The site considered here, on a thioredoxin-dependent peroxiredoxin from Pseudoclavibacter, poses a problem of mixed chemistry. Arginines, lysines and carboxylates lie among nonpolar side chains and stretches of exposed loop backbone, so a minibinder that covers this surface must also compensate polar groups for the water they lose. Every structure and every verdict on binding below comes from computation rather than measurement.

Target sequence: MVTTLSVGDSAPDFALTDQHGEIIRLSDLAGSPVVVYFYPKAGTRKCTQQACDFRDNYAALSDAGVTVLGISLDQPRELAIFGEEQQVPYSLLSDSGATAMEWGAWGERPVAGIAGTGVIRSTFIVDASGKLSWVAYDIDPDGHVEELRATLGI

Starting binder, 82 residues: SNHFSLSQLRRLRELALEIKADHERYVQSPEARQRYRDLEARYGRGEISKDEAIDARESLEENIYYEFVFRMGQAVEEARRQ

Folding the sequences together gives this model.
């Protein structure tokens, strides 16, 4: 059973390996906003679009002090290949599935009536105090980063 | 945080390699190919639009991936209880 999160909740902490083999701990990033997004699988069309949209907007986000973390169940080696191919300038984190479940970014994913389960494309903003200031489950990448920037006032 | 013993890490690494190999083999199988052809047939019969077929094909790719990586999540949870 997976419980969804709400604005105002404390963001569950994690310590995950990035595409470079470094451990990224969410609580170490306190003091500035963090965008945490979950995506199903590195290299698919929508996942690539989303990463490229974040990449293309990263200068503005970074100038505003915003850290971006993309999380999937891919292994660090797979994330390194994906990140290199798409020129991703932010951290791509490898999850066992436990973080996605704890954040509620896991659920039913039927395809043409066939049951399935996996990561639900979701985005969160963690404020400087470690609280969720924005929560979006089951998002479509089209226009998403633009909406996110508008929410952040940048 | 994910703290595991060295023996747990070796076991989990070996499992991850097995799962990756199994997934790669399945993706090339006639069974996987048929699942994609079934989606294309639904488009061909007009049961879903072209855009719906494109999205469904990607979603199927993701679901197939999860059919394999779910084993890794189970193993990680089992290791945490030890």
């Amino acid at each position: 059973m997976v419980t969804t999160l709400s604005v105002g909740d404390s963001a569950p902490d994690f310590a995950l390996t990035d595409q470079h083999g470094e451990i990224i701990r969410l609580s170490d990033l306190a003091g500035s906003p963090v965008v945490v997004y979950f995506y199903p699988k590195a290299g698919t069309r929508k996942c690539t679009q989303q990463a490229c949209d974040f990449r293309d907007n990263y200068a503005a986000l970074s100038d505003a002090g915003v850290t971006v973390l993309g999380i999937s169940l891919d292994q660090p080696r797979e994330l390194a290949i994906f990140g290199e191919e798409q020129q991703v300038p932010y951290s791509l984190l490898s999850d066992s599935g436990a973080t996605a479940m704890e954040w509620g970014a896991w659920g039913e994913r039927p395809v043409a009536g066939i049951a399935g389960t996996g990561v639900i494309r979701s985005t969160f903003i963690v404020d400087a105090s470690g609280k969720l200031s924005w929560v979006a489950y089951d998002i479509d990448p089209d226009g998403h980063v633009e909406e996110l920037r508008a929410t952040l006032g940048i | 945080s994910n703290h595991f013993s060295l023996s747990q890490l070796r076991r989990l690494r070996e499992l991850a390699l097995e799962i990756k190999a199994d997934h790669e083999r399945y993706v090339q199988s006639p069974e996987a190919r048929q699942r994609y052809r079934d989606l294309e047939a639904r488009y061909g019969r007009g049961e879903i639009s072209k855009d719906e077929a494109i999205d469904a094909r990607e979603s199927l790719e993701e679901n197939i991936y999860y059919e394999f990586v779910f084993r890794m999540g189970q193993a990680v949870e089992e290791a945490r209880r030890q």

The starting binder meets the target mainly through helix 3. Each mutant is built on, and compared with, the best design so far, called the template.

## Mutant 1

E61→L + E62→F, in helix 3, is predicted to be strongly deleterious. In the template, E61 forms a salt bridge with target K41, while E62 pairs with target R109 and hydrogen-bonds to target T44. Neither hydrophobic replacement can make these bonds, a likely cause of the loss, although the mutant has no reliable pose and the two effects cannot be separated.

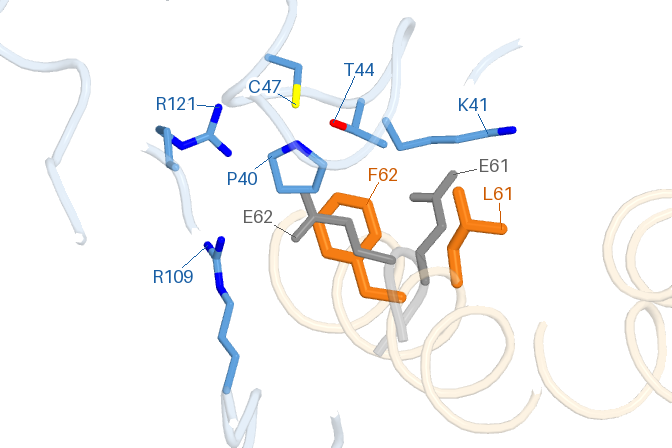
E61→L + E62→F near target K41, T44 and R109, with old side chains in gray, new ones in orange and target residues in blue. Only one of the repeated predictions is pictured each time, with dashes for its possible hydrogen bonds; only those that persist from model to model count as bonds in the text.

## Mutant 2

With A56→L + E77→W, the modelled interaction gets weaker. Both helix 3 positions are peripheral, A56 grazing target V111 and E77 grazing target A98. The larger side chains may be hard to accommodate, but the mutant's placement is uncertain, and such faint contacts explain little.

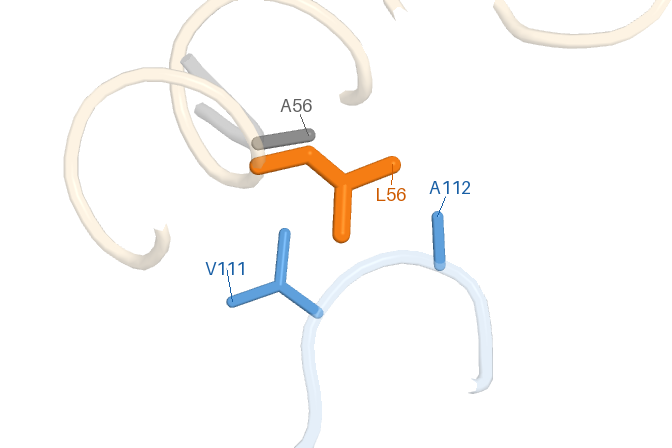
A56→L overlaid on the template's pose, beside target V111 and A112.

## Mutant 3

Y65→H is predicted to be deleterious. This helix 3 tyrosine rests against target K41 and hydrogen-bonds to target D74. The shorter histidine may fail to reach the aspartate in this template, though there is no dependable model of the complex to confirm it.

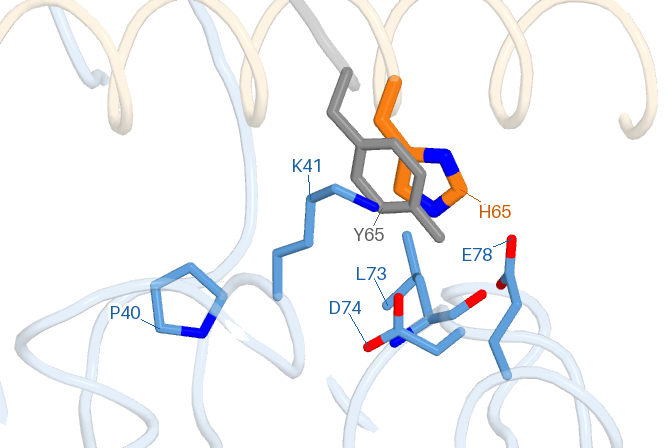
Y65→H with target K41, L73, D74 and E78.

## Mutant 4

Y66→I leaves the modelled interaction about as strong as before. From helix 3, Y66 lies against target P40, L73, W106, G118 and V119 and hydrogen-bonds to the P40 backbone. Isoleucine keeps most of this packing but gives up L73 and the hydrogen bond. Elsewhere, binder R35 gains contact with target I114, while binder E58 loses bonds to target T44 and K46. An aromatic ring thus seems dispensable at position 66. The template is unchanged.

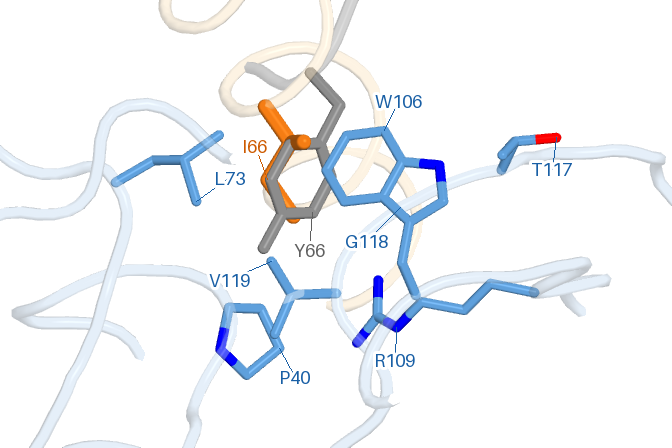
Y66→I among target P40, L73, W106, G118 and V119.

## Mutant 5

The conservative mutation N63→Q weakens the modelled interaction. N63, in helix 3, hydrogen-bonds to both the backbone and the side chain of target R109. Glutamine carries the same amide one methylene farther out, which may spoil that geometry; the mutant cannot be placed with confidence.

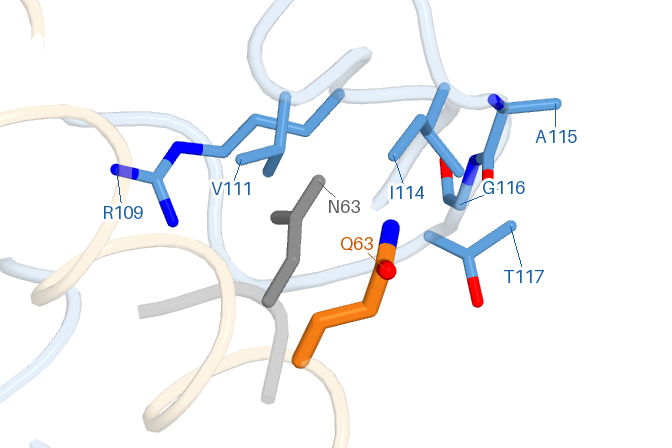
N63→Q beside target R109, V111, G116 and T117.

## Mutant 6

For D55→Y, the predicted effect is severely deleterious. The helix 3 aspartate forms a salt bridge with target R45, which a bulky, uncharged phenol cannot replace. No trustworthy pose emerges, but the size of the loss suggests that charge pairing, a compact side chain or both matter here.

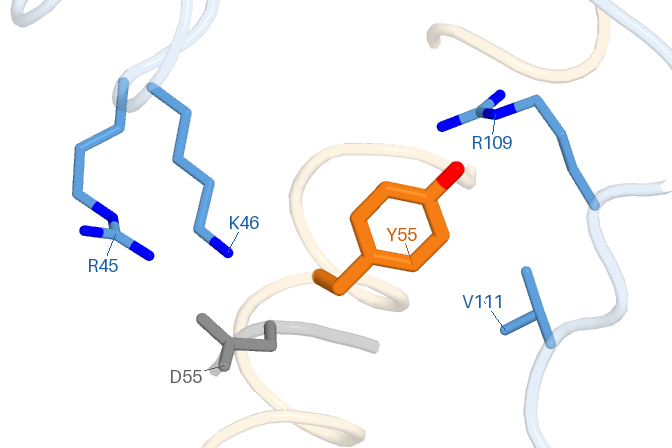
D55→Y superimposed on the template's pose, near target R45 and K46.

## Mutant 7

The modelled interaction is weaker after L39→G + I54→V. L39 in helix 2 only brushes target A112, as I54 in helix 3 does target R45, so direct contacts hardly account for the result. Glycine's low helix propensity and the loss of nonpolar bulk might loosen the binder itself, whose position on the target becomes uncertain.

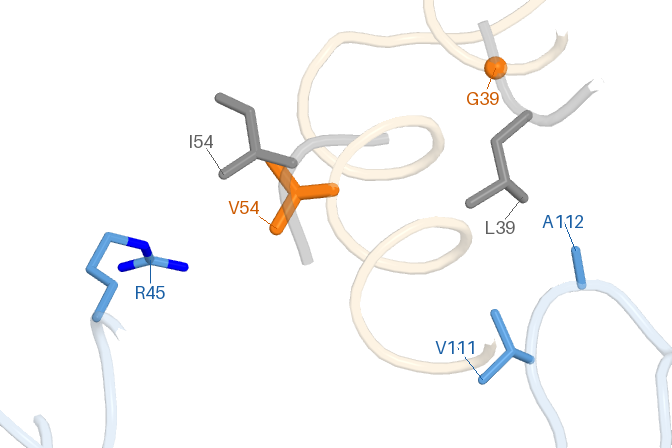
L39→G + I54→V overlaid on the template's pose, with target R45, V111 and A112.

## Mutant 8

E58→T makes the modelled interaction much weaker. E58 reaches from helix 3 to the start of a target helix, hydrogen-bonding to T44 and the backbone of R45 and K46 there, and forming a salt bridge with R45. A carboxylate suits the free backbone NH groups at such a helix end. Threonine, short and uncharged, probably cannot fill this role, and no reliable pose is obtained.

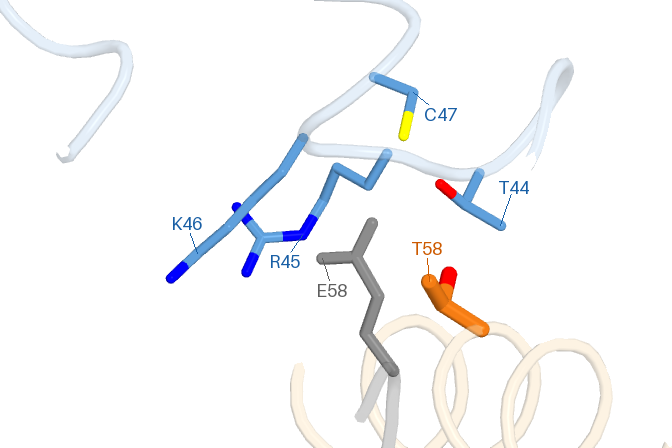
E58→T facing target T44, R45, K46 and C47.

## Mutant 9

E58→K + S59→P + E62→D is predicted to be highly deleterious. Lysine reverses the charge facing target R45, aspartate shortens the reach toward target T44 and R109, and proline replaces a serine lying against target V111 and may kink helix 3. Any of these could be responsible, and the bound arrangement is unresolved.

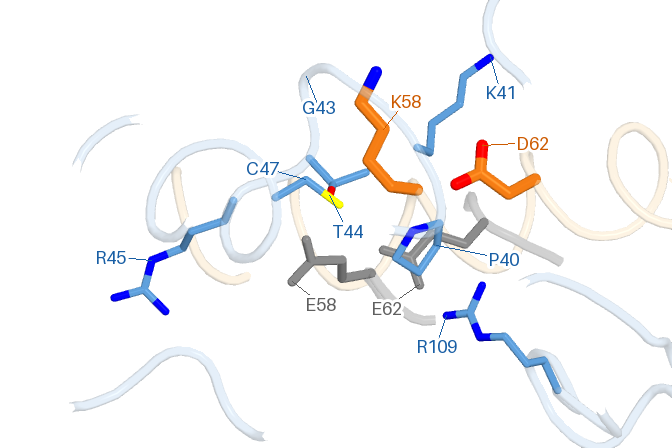
E58→K and E62→D with target T44, R45 and R109.

## Mutant 10

With R35→F + Y66→N, the modelled interaction gets much stronger. R35 in helix 2 has no steady partner, whereas F35 covers target V111, A112 and I114, a nonpolar patch well suited to a phenyl ring. N66 hydrogen-bonds to the backbone of target V119 as well as P40, while still touching target L73, W106 and G118.

The binder also shifts. Its D51 gains a salt bridge with target R45, while its K20, R42 and E58 lose polar bonds to target E78, A112 and T44, respectively. Both mutations plausibly contribute, but neither is tested alone. This mutant becomes the template.

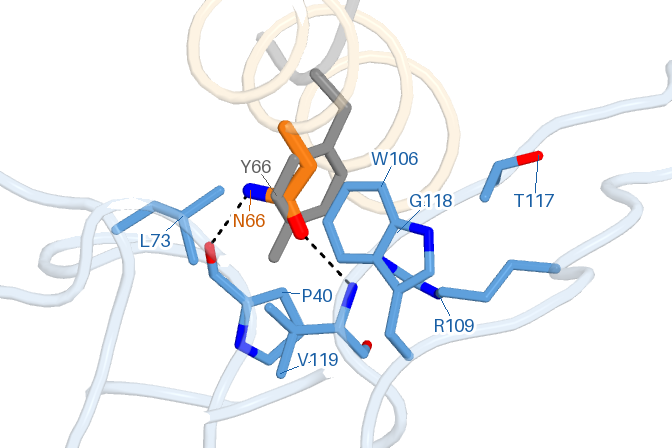
Y66→N among target P40, L73, W106, G118 and V119.

## Mutant 11

A32→I + E58→F + E62→I is predicted to be deleterious. F58 abandons the glutamate's contacts with target T44 and R45. I62 still lies against target T44 and R109 but offers neither a hydrogen bond nor a charge, and I32 in helix 2 merely skims target I114. Binder D51 also loses its salt bridge with target R45. Nonpolar contact appears to be a poor substitute for this acidic network.

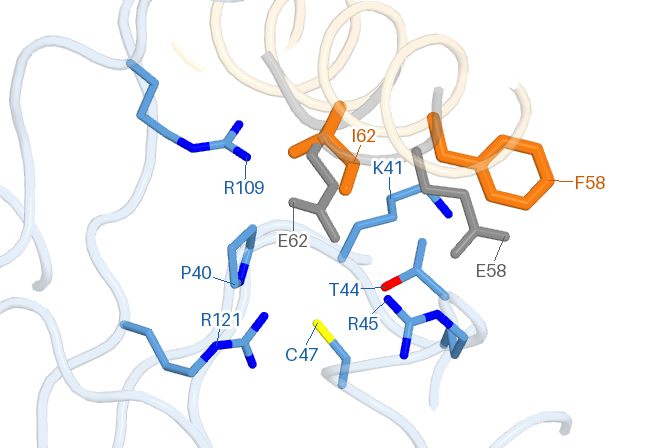
E58→F and E62→I near target P40, T44, R45 and R109.

## Mutant 12

N63→E + N66→F + V69→L greatly weakens the modelled interaction. In the template, N63 hydrogen-bonds to target R109, N66 bonds to the backbone of target P40 and V119, and V69 touches target L73. All three replacements are larger, and phenylalanine cannot reproduce the amide's bonds. Crowding or lost polar contacts may be the cause, but without a credible pose this remains conjecture.

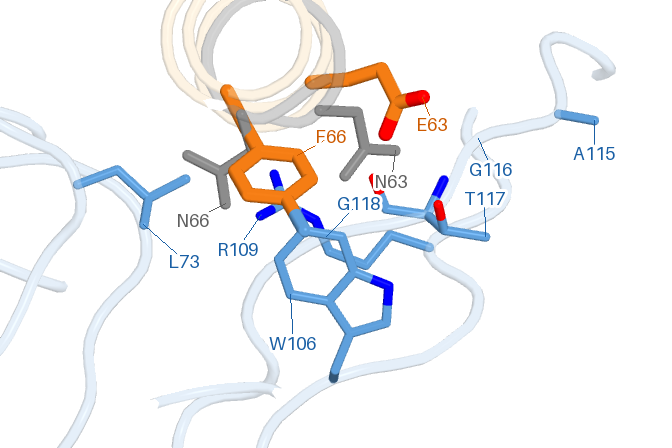
N63→E and N66→F with target L73, W106, R109 and G118.

## Mutant 13

The prediction for D55→M + N63→D + V69→A is strongly deleterious. M55 keeps contact with target K46 but loses the salt bridge to target R45. D63 gains a salt bridge with target R109 at the cost of the asparagine's hydrogen bonds, and A69 still reaches target L73. The result agrees with D55→Y in suggesting a role for the acid at position 55, although the other mutations may share the blame.

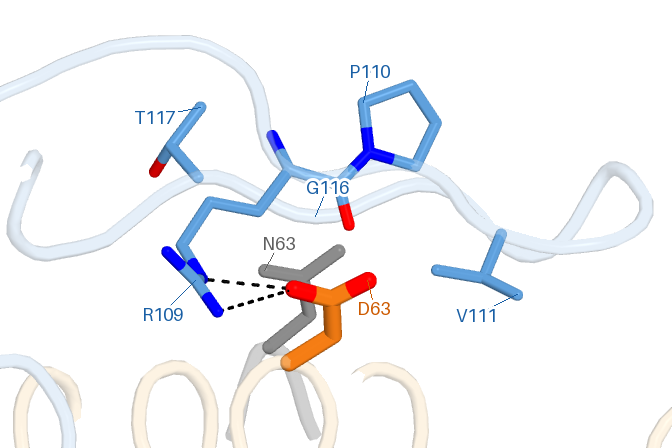
N63→D beside target R109, V111 and G116.

## Mutant 14

N63→T + Y65→R is predicted to be neutral. T63 retains a hydrogen bond to the side chain of target R109, though not to its backbone. R65 exchanges the tyrosine's hydrogen bonds to target D74 and E78 for a salt bridge with E78. Either both mutations are tolerated or their effects offset, and neither is carried forward.

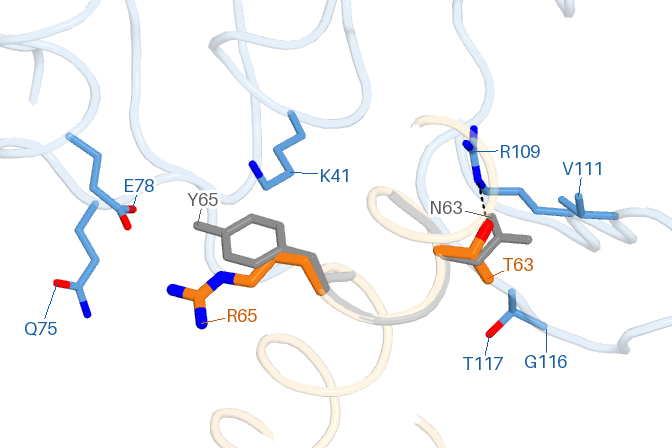
N63→T + Y65→R with target K41, E78, R109 and G116.

## Mutant 15

E67→I, in helix 3, is predicted to be beneficial. E67 hydrogen-bonds to the side chain and backbone of target T117; isoleucine simply rests against that residue, and binder Y26 gains contact with target I114. A nonpolar side chain may cost less to desolvate here, but the contacts do not clearly explain the gain. The template now carries I67.

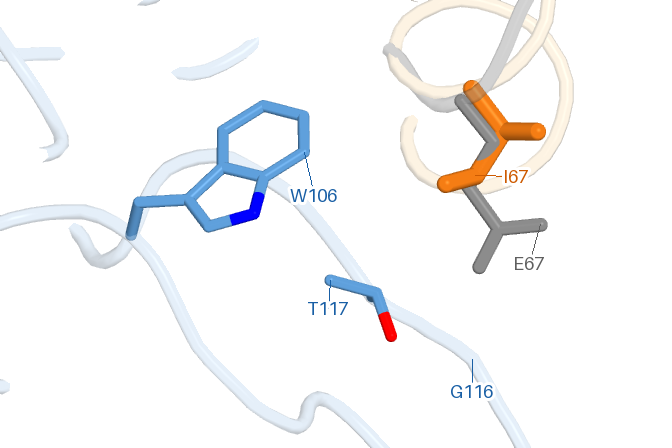
E67→I next to target W106, G116 and T117.

## Mutant 16

A32→I + Y65→H + I67→E strengthens the modelled interaction. H65 lacks the tyrosine's hydrogen bonds but lies against target L73 in addition to K41 and D74. E67 recovers its bonds to target T117, and I32, like the alanine, scarcely meets target I114. Binder E31 and V69 gain contacts with target I114 and S96, respectively, while binder Y26 draws back from target I114 and A115.

Histidine alone is deleterious in the starting design, and I67→E undoes a predicted gain, so these effects probably depend on their surroundings. No single mutation can be credited, and all three pass into the template.

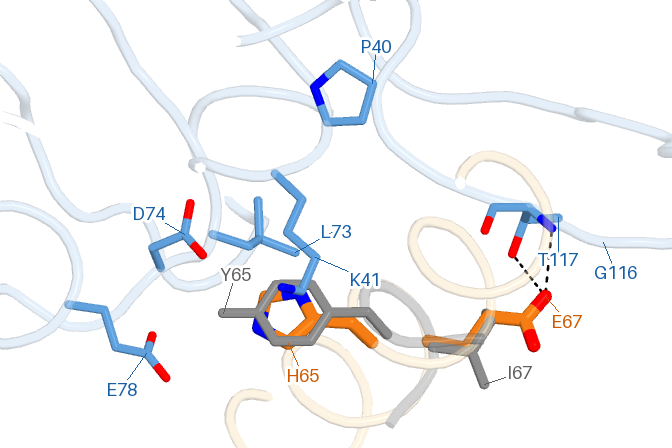
Y65→H and I67→E with target K41, L73, D74 and T117.

## Mutant 17

After E67→Q, the modelled interaction is essentially unchanged. Glutamine keeps the hydrogen bond to the side chain of target T117 and loses the one to its backbone, while binder N63 parts from target G116. A negative charge appears unnecessary at position 67, and the template keeps E67.

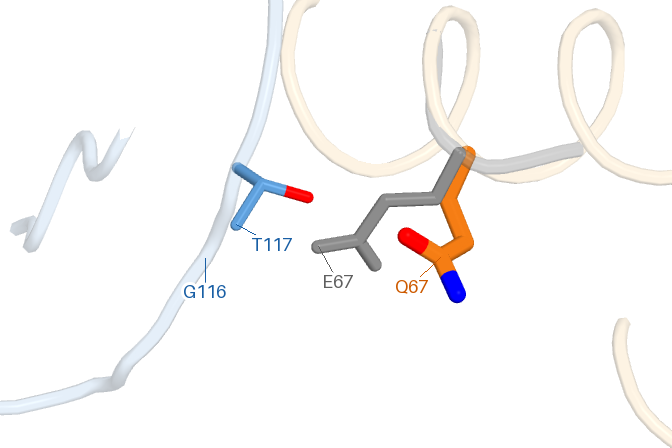
E67→Q beside target G116 and T117.

## Mutant 18

The predicted effect of Y26→F + F70→Y is neutral. Position 26, in helix 1, only grazes target I114 with either ring. In helix 3, Y70 covers target G97, M101 and W106 just as F70 does. Neither hydroxyl appears to add anything in this setting, and the template stands.

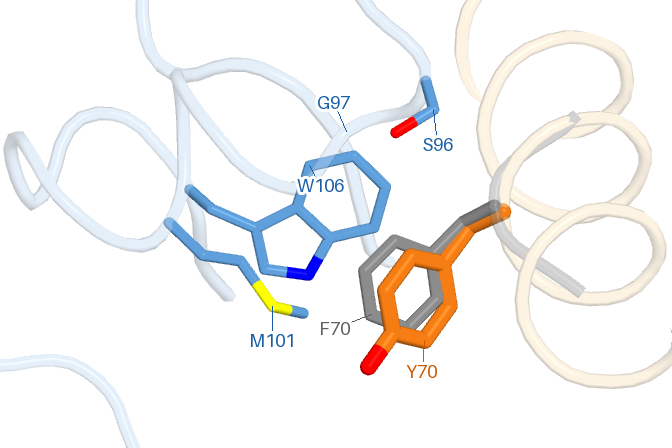
F70→Y against target G97, M101 and W106.

## The resulting design

The best design overall is mutant 16, which differs from the start by A32→I + R35→F + Y65→H + Y66→N. Its interface is predicted with confidence, and its modelled interaction is much stronger than that of the starting binder.

Final sequence: SNHFSLSQLRRLRELALEIKADHERYVQSPEIRQFYRDLEARYGRGEISKDEAIDARESLEENIHNEFVFRMGQAVEEARRQ

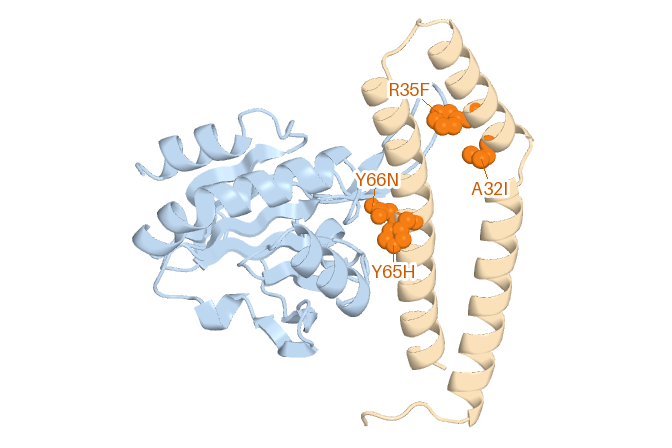
The whole final complex, with the target in pale blue, the binder in pale orange and side chains that differ from the start as orange spheres.

The predictions favor an acidic stretch of helix 3 facing the target's basic residues: D51 and D55 for target R45, E58 for the backbone at the start of that target helix, and E62 for target T44 and R109. Farther along, they favor compact polar side chains that reach the target's backbone, with N63 at R109 and N66 at P40 and V119. Nonpolar contacts surround these bonds, with binder F35 on target V111, A112 and I114, binder V69 on target L73, and an aromatic ring at position 70 on target M101 and W106. The support for F35 and N66 applies to them as a pair.

Positions 65 and 67 accept several chemistries, depending on context. The predictions argue against replacing the acids at 55, 58 and 62 or lengthening the side chain at 63 and, on the weaker evidence of combined mutations, against introducing glycine or proline into the helices.